An exposed tryptophan lay on the β-sheet of bacterial small ribosomal subunit protein bS6, the target, with a methionine on the same face and a tyrosine on a neighbouring loop. Every structure and outcome here reflects a computed view of the interface, not a laboratory measurement.

Target sequence: MRKYETIVITNPDLDKALRKTFFERVEEIIVQEGGVLIRFNDWGVKKLAYEIKKKVRGDYTLIDYCGAGAVVDEMERFFRIDDRALKFMTVLLEKEADMEAVQAEIEADQAKQVEKDRQAAAEEKKAAPDAAAEKAEVAEADASSTESTETSPDEEEAK

Starting minibinder: GEEEEEERRRMLAELLRKADEVMRRAREGKPTKEPAEELYNMFKEFRRRFPDATEFLSSDEMIAIIDVILYFYPGGDFVLFDDDDQ

Co-folded model of the target and the binder:
């Protein structure tokens, strides 16, 4: 199975949902064509490095994957017709990837994601006390004390 | 090792020099097709030689090289979509 990398530049102003469905479609294409997604590596929004025909910032993402040439053909076809993709470039890295090494790479990336999610959760706990306190006061009134819930008859909750 | 690290730096310097050539020719109104194609071929070779350098690849220098390829290489599908702001 061949190993590829594709660099895609997307519209930097996509909302989270549109960006999510774009890369979900990319993963679907890879899987439907019999390929294996290794990872998405977000480089973030970058200004154009050179002042020539380019007037736009872009959101750069590296896609590591394995598959036959059909995976690339369908992925690039999607990028050509979808307005969220601005530019793209694909490189064939290996003609015959070691799939055991690819699986190890996938597992290593998953372990990094778990650690990243754990760190983000820890930071969210530090930053979220204000937001959680705001909503938690309402929830705690409902869940932990019967007396607090009784005061909710005020009319402001009535639509 | 140190030997591979030095080769990586040498190849990156060559990529940067070629990207600068493309940019210089573009600013002078000279043809850019051949040097942009050469840059793309050099970039592919670099990526095949150093595939594990993913975090290095996101550096400002690599972004600059990629941008030059994406906007000046006419031999791939770019030419059909190489309008300003796509």
């Amino acid at each position: 199975m061949r190993k590829y990398e594709t660099i895609v530049i997307t519209n930097p102003d996509l909302d989270k949902a549109l960006r999510k469905t774009f890369f979900e479609r990319v993963e679907e294409i890879i899987v439907q064509e019999g390929g294996v997604l290794i990872r998405f590596n977000d480089w973030g929004v970058k200004k154009l490095a050179y002042e020539i025909k380019k007037k736009v910032r872009g959101d750069y993402t590296l896609i590591d994957y394995c598959g036959a040439g059909a995976v690339v053909d369908e992925m690039e076809r999607f990028f050509r017709i979808d307005d969220r993709a601005l530019k793209f470039m694909t490189v064939l890295l290996e003609k015959e990837a070691d799939m055991e090494a690819v699986q190890a790479e996938i597992e290593a990336d998953q372990a990094k994601q778990v650690e990243k999610d754990r760190q983000a959760a820890a930071e969210e706990k530090k930053a979220a006390p204000d937001a959680a306190a705001e909503k938690a006061e309402v929830a705690e009134a409902d869940a932990s004390s019967t007396e607090s819930t009784e005061t909710s008859p005020d009319e402001e909750e009535a639509k | 090792g140190e030997e591979e690290e030095e080769e990586r730096r040498r190849m990156l310097a060559e990529l940067l020099r070629k990207a600068d050539e493309v940019m210089r020719r573009a600013r002078e109104g000279k043809p850019t097709k051949e040097p942009a194609e050469e840059l793309y071929n050099m970039f592919k070779e670099f990526r095949r030689r150093f595939p594990d350098a993913t975090e290095f690849l996101s550096s400002d220098e690599m972004i600059a090289i990629i941008d030059v390829i994406l906007y000046f290489y006419p031999g791939g599908d770019f030419v059909l979509f190489d309008d300003d702001d796509q």

In the starting model, binder helix 2 lay against target Met89 to Leu93, and its Arg47 formed a salt bridge with target Glu5. Helix 3 covered target Trp43, helix 4 spanned the sheet and reached target Tyr50, and helix 1 met the Tyr50 loop. Each step made replacements in the parent, the best binder so far.

Introduced into the parent in step 1, p.Arg48Val and p.Ala64Gly produced no net change in predicted binding. On helix 2, Val48 lost the arginine's hydrogen bond to the backbone of target Leu92 but still rested against Leu93. On helix 4, Gly64 gave up the alanine's contact with target Tyr50. Neither lost contact seemed essential, and the parent was kept.

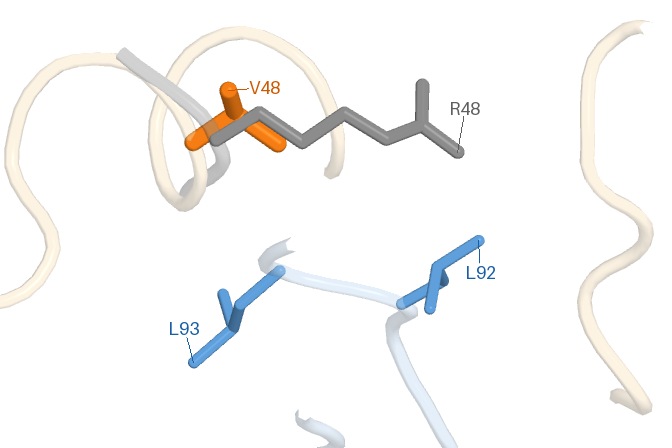
Binder p.Arg48Val beside target Leu92 and Leu93, with the old side chain gray, the new one orange and target residues blue. These views use one predicted model apiece and draw its polar contacts as dashes; the text counts only contacts that most of the models share.

Under p.Asp67Ser and p.Tyr71Phe in step 2, the modelled interface became weaker. Ser67 kept a hydrogen bond to target Tyr60, while Phe71, also on helix 4, settled on target Tyr50 and Ile52 where the tyrosine had only grazed Lys87. The binder shifted, and its Met23, Ala64 and Val68 left target Tyr50. Those losses, or the missing carboxylate, may have outweighed the new packing.

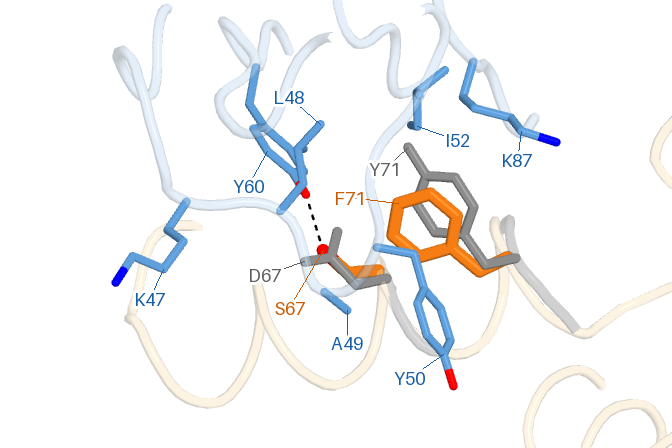
Binder p.Tyr71Phe and p.Asp67Ser with target Tyr50, Ile52, Tyr60 and Lys87.

With p.Thr54Leu and p.Asp67Asn in step 3, predicted binding suffered. Leu54 on helix 3 packed against target Leu62, which the threonine had merely brushed. Asn67 kept the bond to target Tyr60, added one to the Lys47 backbone and touched Leu48 and Ala49. In a shifted pose, binder Tyr71 and Phe72 replaced Ala64 and Val68 on target Tyr50. The added contacts did not explain the decline, though both losing pairs had removed the charge at position 67.

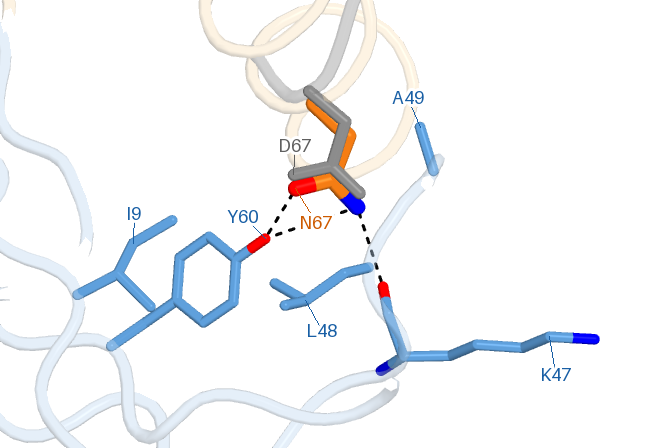
Binder p.Asp67Asn with target Lys47, Leu48, Ala49 and Tyr60.

When p.Ala64Leu and p.Leu70Gly were applied in step 4, binding was predicted to persist about unchanged. Leu70 on helix 4 had lain against target Ile9, Lys87, Phe88 and Met89; glycine offered only a backbone hydrogen bond to Lys87. Leu64 left target Tyr50 and hardly reached Ala49. The binder moved its Tyr71 and Phe72 onto target Tyr50, which perhaps compensated. The parent was retained.

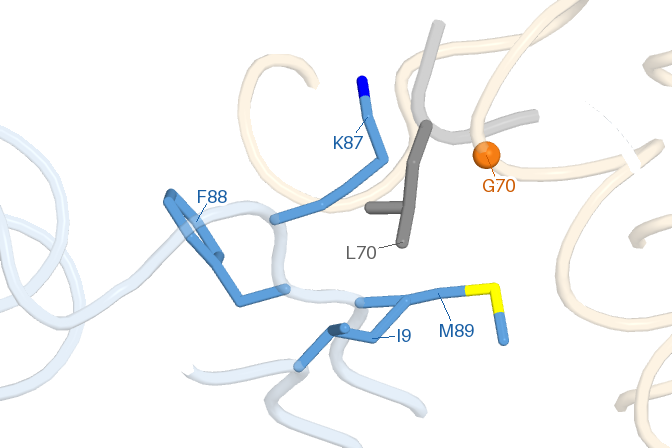
Binder p.Leu70Gly with target Ile9, Lys87, Phe88 and Met89.

In step 5, p.Ile69Val and p.Asp85Asn produced a loss in computed binding. Val69 on helix 4 still touched target Met89, and loop position 85 had no lasting target contact in either form. Valine, one carbon smaller, might have fitted less snugly, but the contacts gave no clear cause.

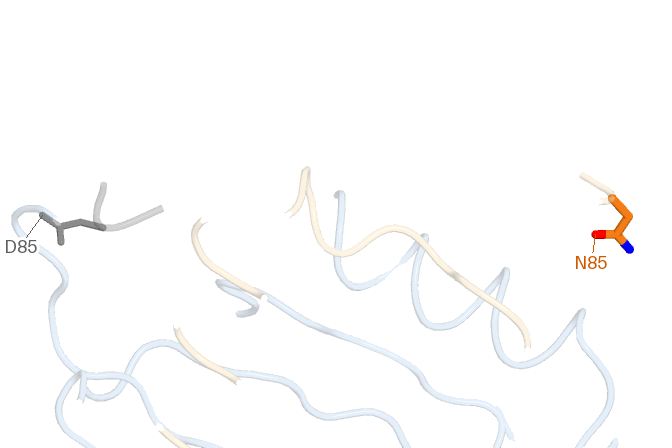
Binder p.Asp85Asn, with the old binder overlaid on the new pose and no target residue near enough to draw.

Under p.Pro51Arg and p.Leu70Lys in step 6, the predicted interface became far weaker. The binder could no longer be placed reliably, so its new contacts were unknown. Lysine may have brought a charge onto the largely nonpolar patch beside target Lys87, itself positive. Removing Pro51, which had only skimmed target Leu93, could also have loosened a binder loop.

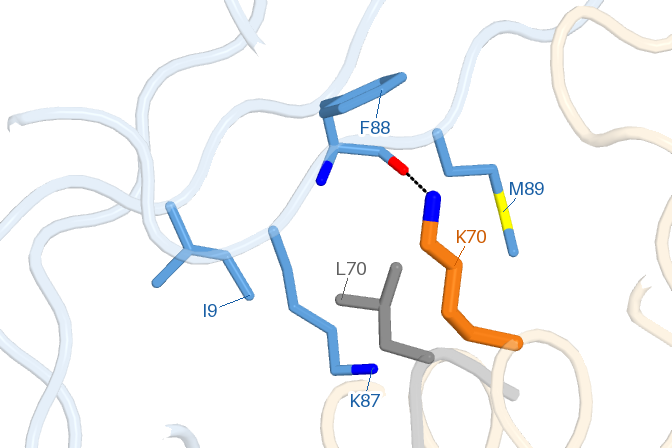
Binder p.Leu70Lys with target Ile9, Lys87, Phe88 and Met89.

With p.Tyr71Phe and p.Phe81Tyr in step 7, modelled binding was essentially unaffected. Phe71 again moved onto target Tyr50 as binder Ala64 and Val68 left it, and position 81 on helix 5 made no steady contact before or after. This pointed to Ser67 as the likelier liability in step 2, although neither pair isolated it. The parent stayed.

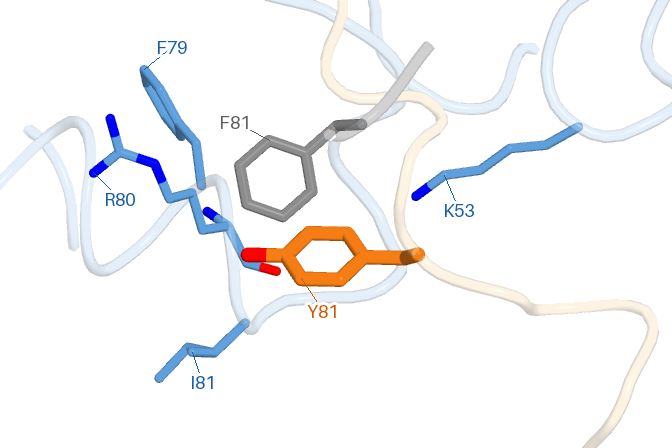
Binder p.Phe81Tyr, with the old binder overlaid on the new pose, and target Lys53, Phe79, Arg80 and Ile81.

When p.Tyr40Phe and p.Ile63Pro were applied in step 8, binding was expected to weaken. Phe40 on helix 2 remained on target Met89 but lacked the hydroxyl that had bonded to the Thr90 backbone. Pro63 exchanged the isoleucine's contacts with target Trp43 and Tyr60 for one with Lys46, and the pose shifted. Losing either the hydrogen bond or the packing against those rings could have been responsible.

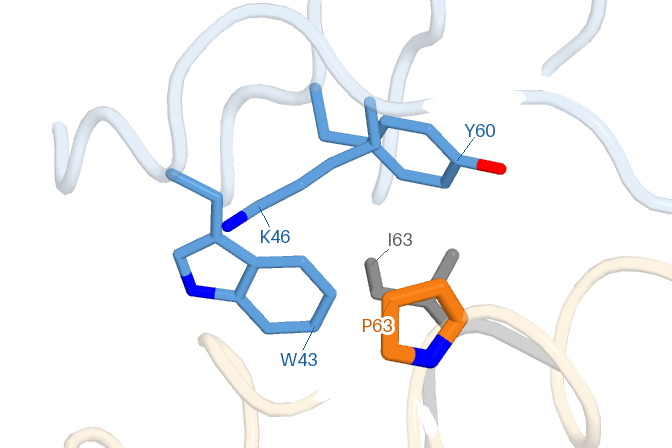
Binder p.Ile63Pro with target Trp43, Lys46 and Tyr60.

Introduced in step 9, p.Met23Asp and p.Arg27Asn produced a gain in predicted binding. On helix 1, Met23 had leaned on target Tyr50 and Ile52; Asp23 instead hydrogen-bonded to Tyr50, whose hydroxyl is a natural partner for a carboxylate. Position 27 held no stable contact either way. Binder Tyr71 and Phe72 closed on target Tyr50, and binder Asp67 met target Ala49. Similar shifts had occurred without a gain, so the new bond plausibly mattered. This design became the parent.

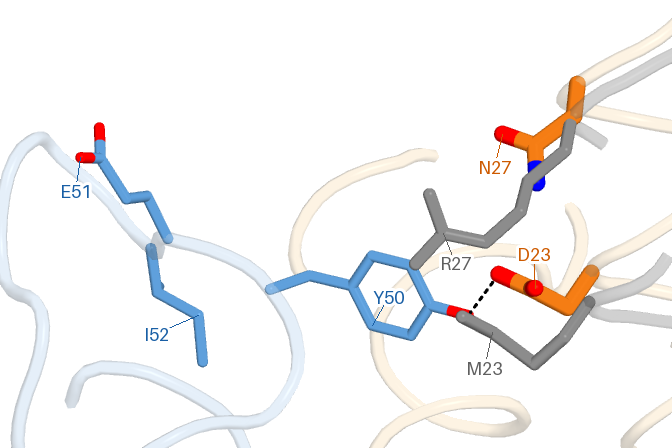
Binder p.Met23Asp and p.Arg27Asn with target Tyr50, Glu51 and Ile52.

Under p.Glu14Arg and p.Asn27Arg in step 10, the computed interface became stronger. Neither helix 1 position engaged the target before or after, so contacts offered no explanation; a change in overall charge or helix stability was possible. Both replacements were carried forward, restoring the original Arg27.

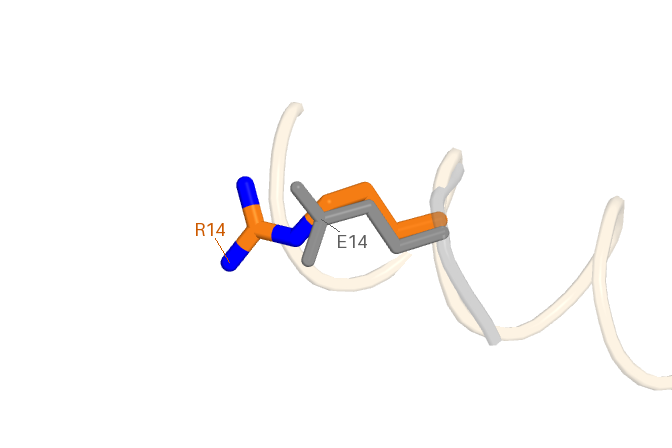
Binder p.Glu14Arg, with no target residue near enough to draw.

With p.Ser59Leu and p.Phe81Lys in step 11, predicted binding suffered. Both positions had been free of steady contacts. Now Leu59, in a loop, reached target Trp43, and Lys81 met target Val72 and formed a salt bridge with Asp73. However, the binder shifted, pulling its Leu57 and Ser58 off target Trp43 and its Phe43 off target Val91. The established packing was apparently worth more.

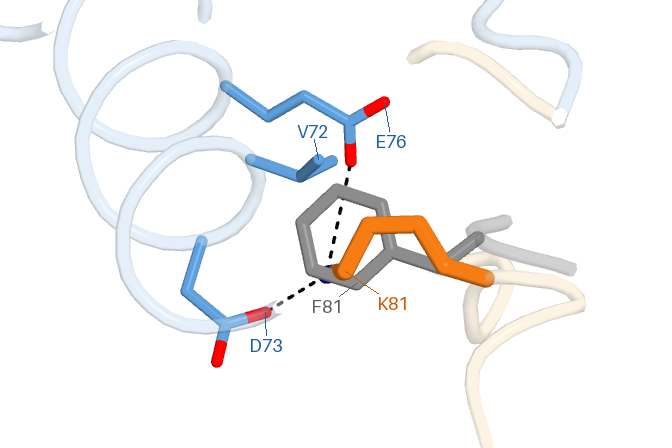
Binder p.Phe81Lys with target Val72, Asp73 and Glu76.

When p.Ser59Leu and p.Asp77Glu were applied in step 12, the interface was predicted to weaken. Loop residue Asp77 had no steady contact in this parent, and Glu77 only brushed target Arg80 and Phe88. Leu59 again took over target Trp43 from binder Leu57 and Ser58, making that displacement the common suspect in both steps.

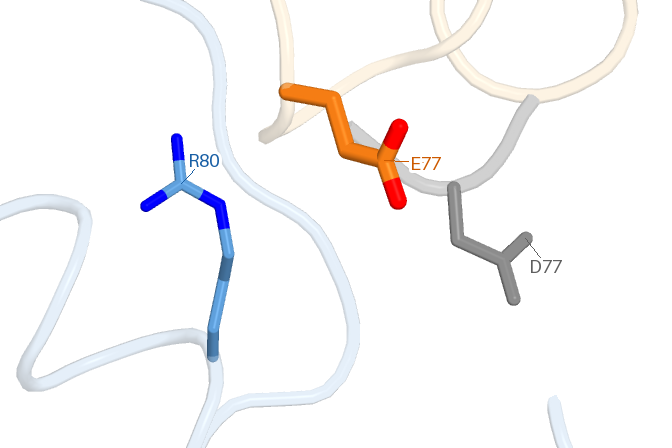
Binder p.Asp77Glu near target Arg80, with the old binder overlaid on the new pose.

In step 13, p.Leu70Phe and p.Phe81Trp produced a loss in modelled binding. Phe70 kept the leucine's partners and added target Ile7 and a backbone hydrogen bond to Lys87, while position 81 remained unengaged. The contacts alone did not account for the loss; the larger ring at position 70 may have crowded the sheet.

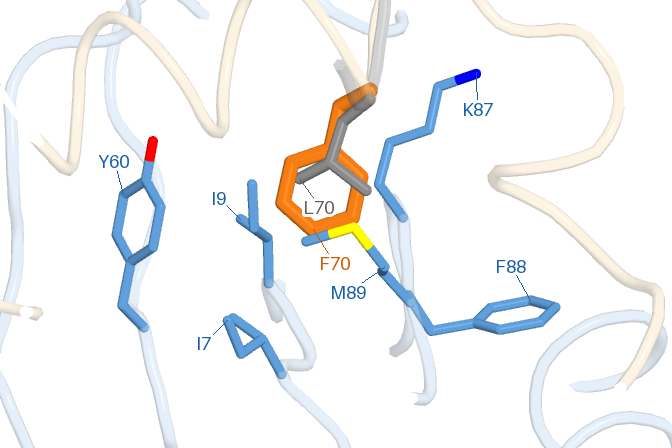
Binder p.Leu70Phe with target Ile7, Ile9, Lys87, Phe88 and Met89.

Under p.Ser58Gln and p.Leu70Val in step 14, the predicted interface became far stronger. Gln58 on helix 3 stayed on target Trp43, with a longer side chain to lay against the indole. Val70 kept only target Lys87 among the leucine's partners. Better cover of the tryptophan or easier seating of helix 4 could have helped, but the two were not separated. Both entered the parent.

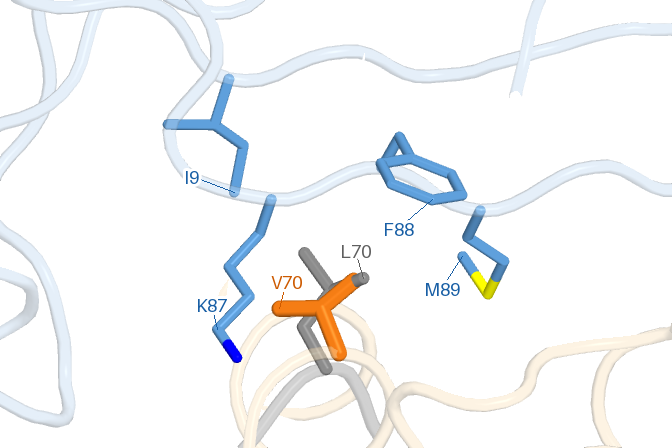
Binder p.Leu70Val with target Ile9, Lys87, Phe88 and Met89.

With p.Leu57Glu and p.Tyr71Glu in step 15, computed binding suffered. Glu57 still lay on target Trp43 but brought a negative charge close to target Glu5. Glu71 kept target Tyr50 and lost Ile52. Charge repulsion and the loss of an aromatic ring were both plausible costs.

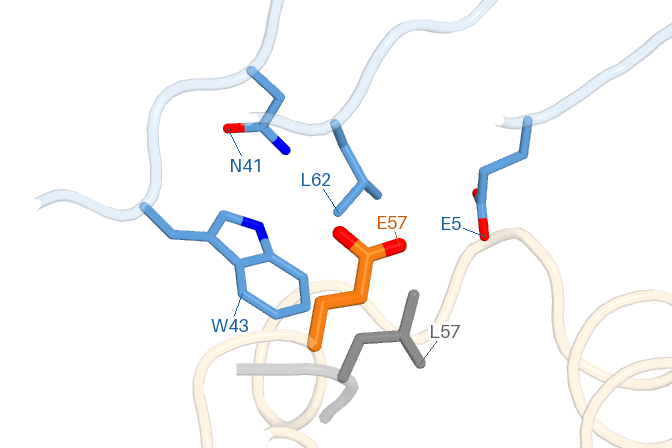
Binder p.Leu57Glu with target Glu5, Asn41, Trp43 and Leu62.

When p.Leu80Asp and p.Phe81Lys were applied in step 16, binding was expected to remain about the same. Of these helix 5 residues, only Phe81 had even grazed the target, at Arg2, and neither new side chain found a lasting partner. The helix appeared peripheral in this pose, and the parent was kept.

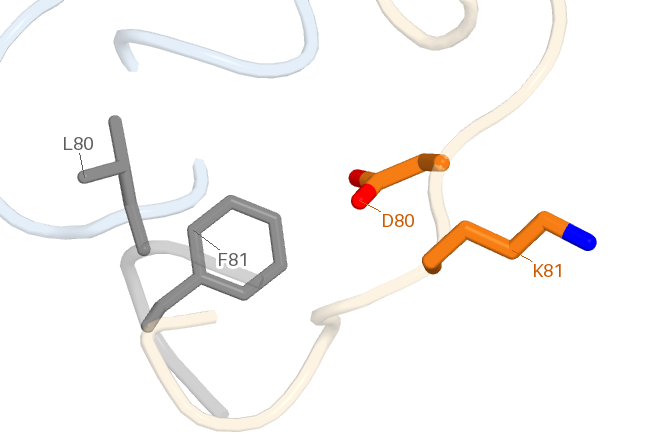
Binder p.Phe81Lys and p.Leu80Asp, with the old binder overlaid on the new pose and no target residue near enough to draw.

The best design overall came from step 14 and carried p.Glu14Arg, p.Met23Asp, p.Ser58Gln and p.Leu70Val. Its interface was modelled with confidence, and its predicted binding was far better than that of the starting design.

Final sequence: GEEEEEERRRMLARLLRKADEVDRRAREGKPTKEPAEELYNMFKEFRRRFPDATEFLQSDEMIAIIDVIVYFYPGGDFVLFDDDDQ

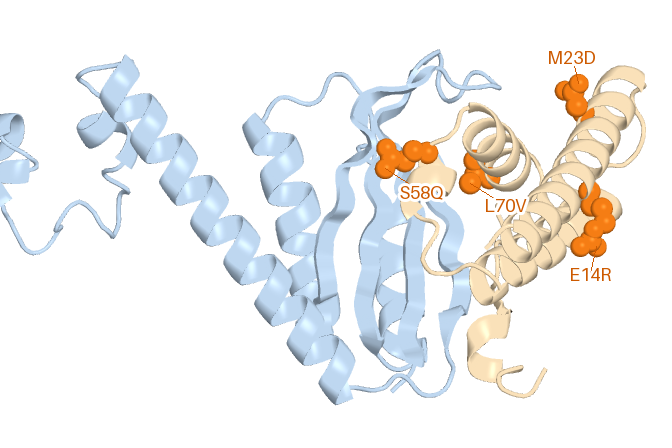
The final complex, with the target pale blue, the binder pale orange and side chains that differ from the start as orange spheres.

The predictions favored a largely nonpolar cover for the target's sheet. Binder Leu57, Ile63 and Ile66, joined by Gln58, surrounded target Trp43, while binder Tyr40, Phe43, Ile66 and Ile69 covered target Met89. At target Tyr50, they favored a hydrogen-bond acceptor at binder position 23, alongside packing from Val68 and the rings of Tyr71 and Phe72. Polar links completed the site: binder Asp67 to target Tyr60 and the Ala49 backbone, binder Tyr40 to the target Thr90 backbone, and binder Arg47 to target Glu5.

Because replacements came in pairs, each single-position preference remained an inference. At binder position 70, the predictions favored compact valine, tolerated glycine and went against designs with lysine or phenylalanine. They also disfavored designs that neutralized Asp67, shortened Ile69, combined Phe40 with Pro63, pushed Leu59 onto target Trp43 or put an acid beside target Glu5. Added contacts alone were a poor guide to predicted binding.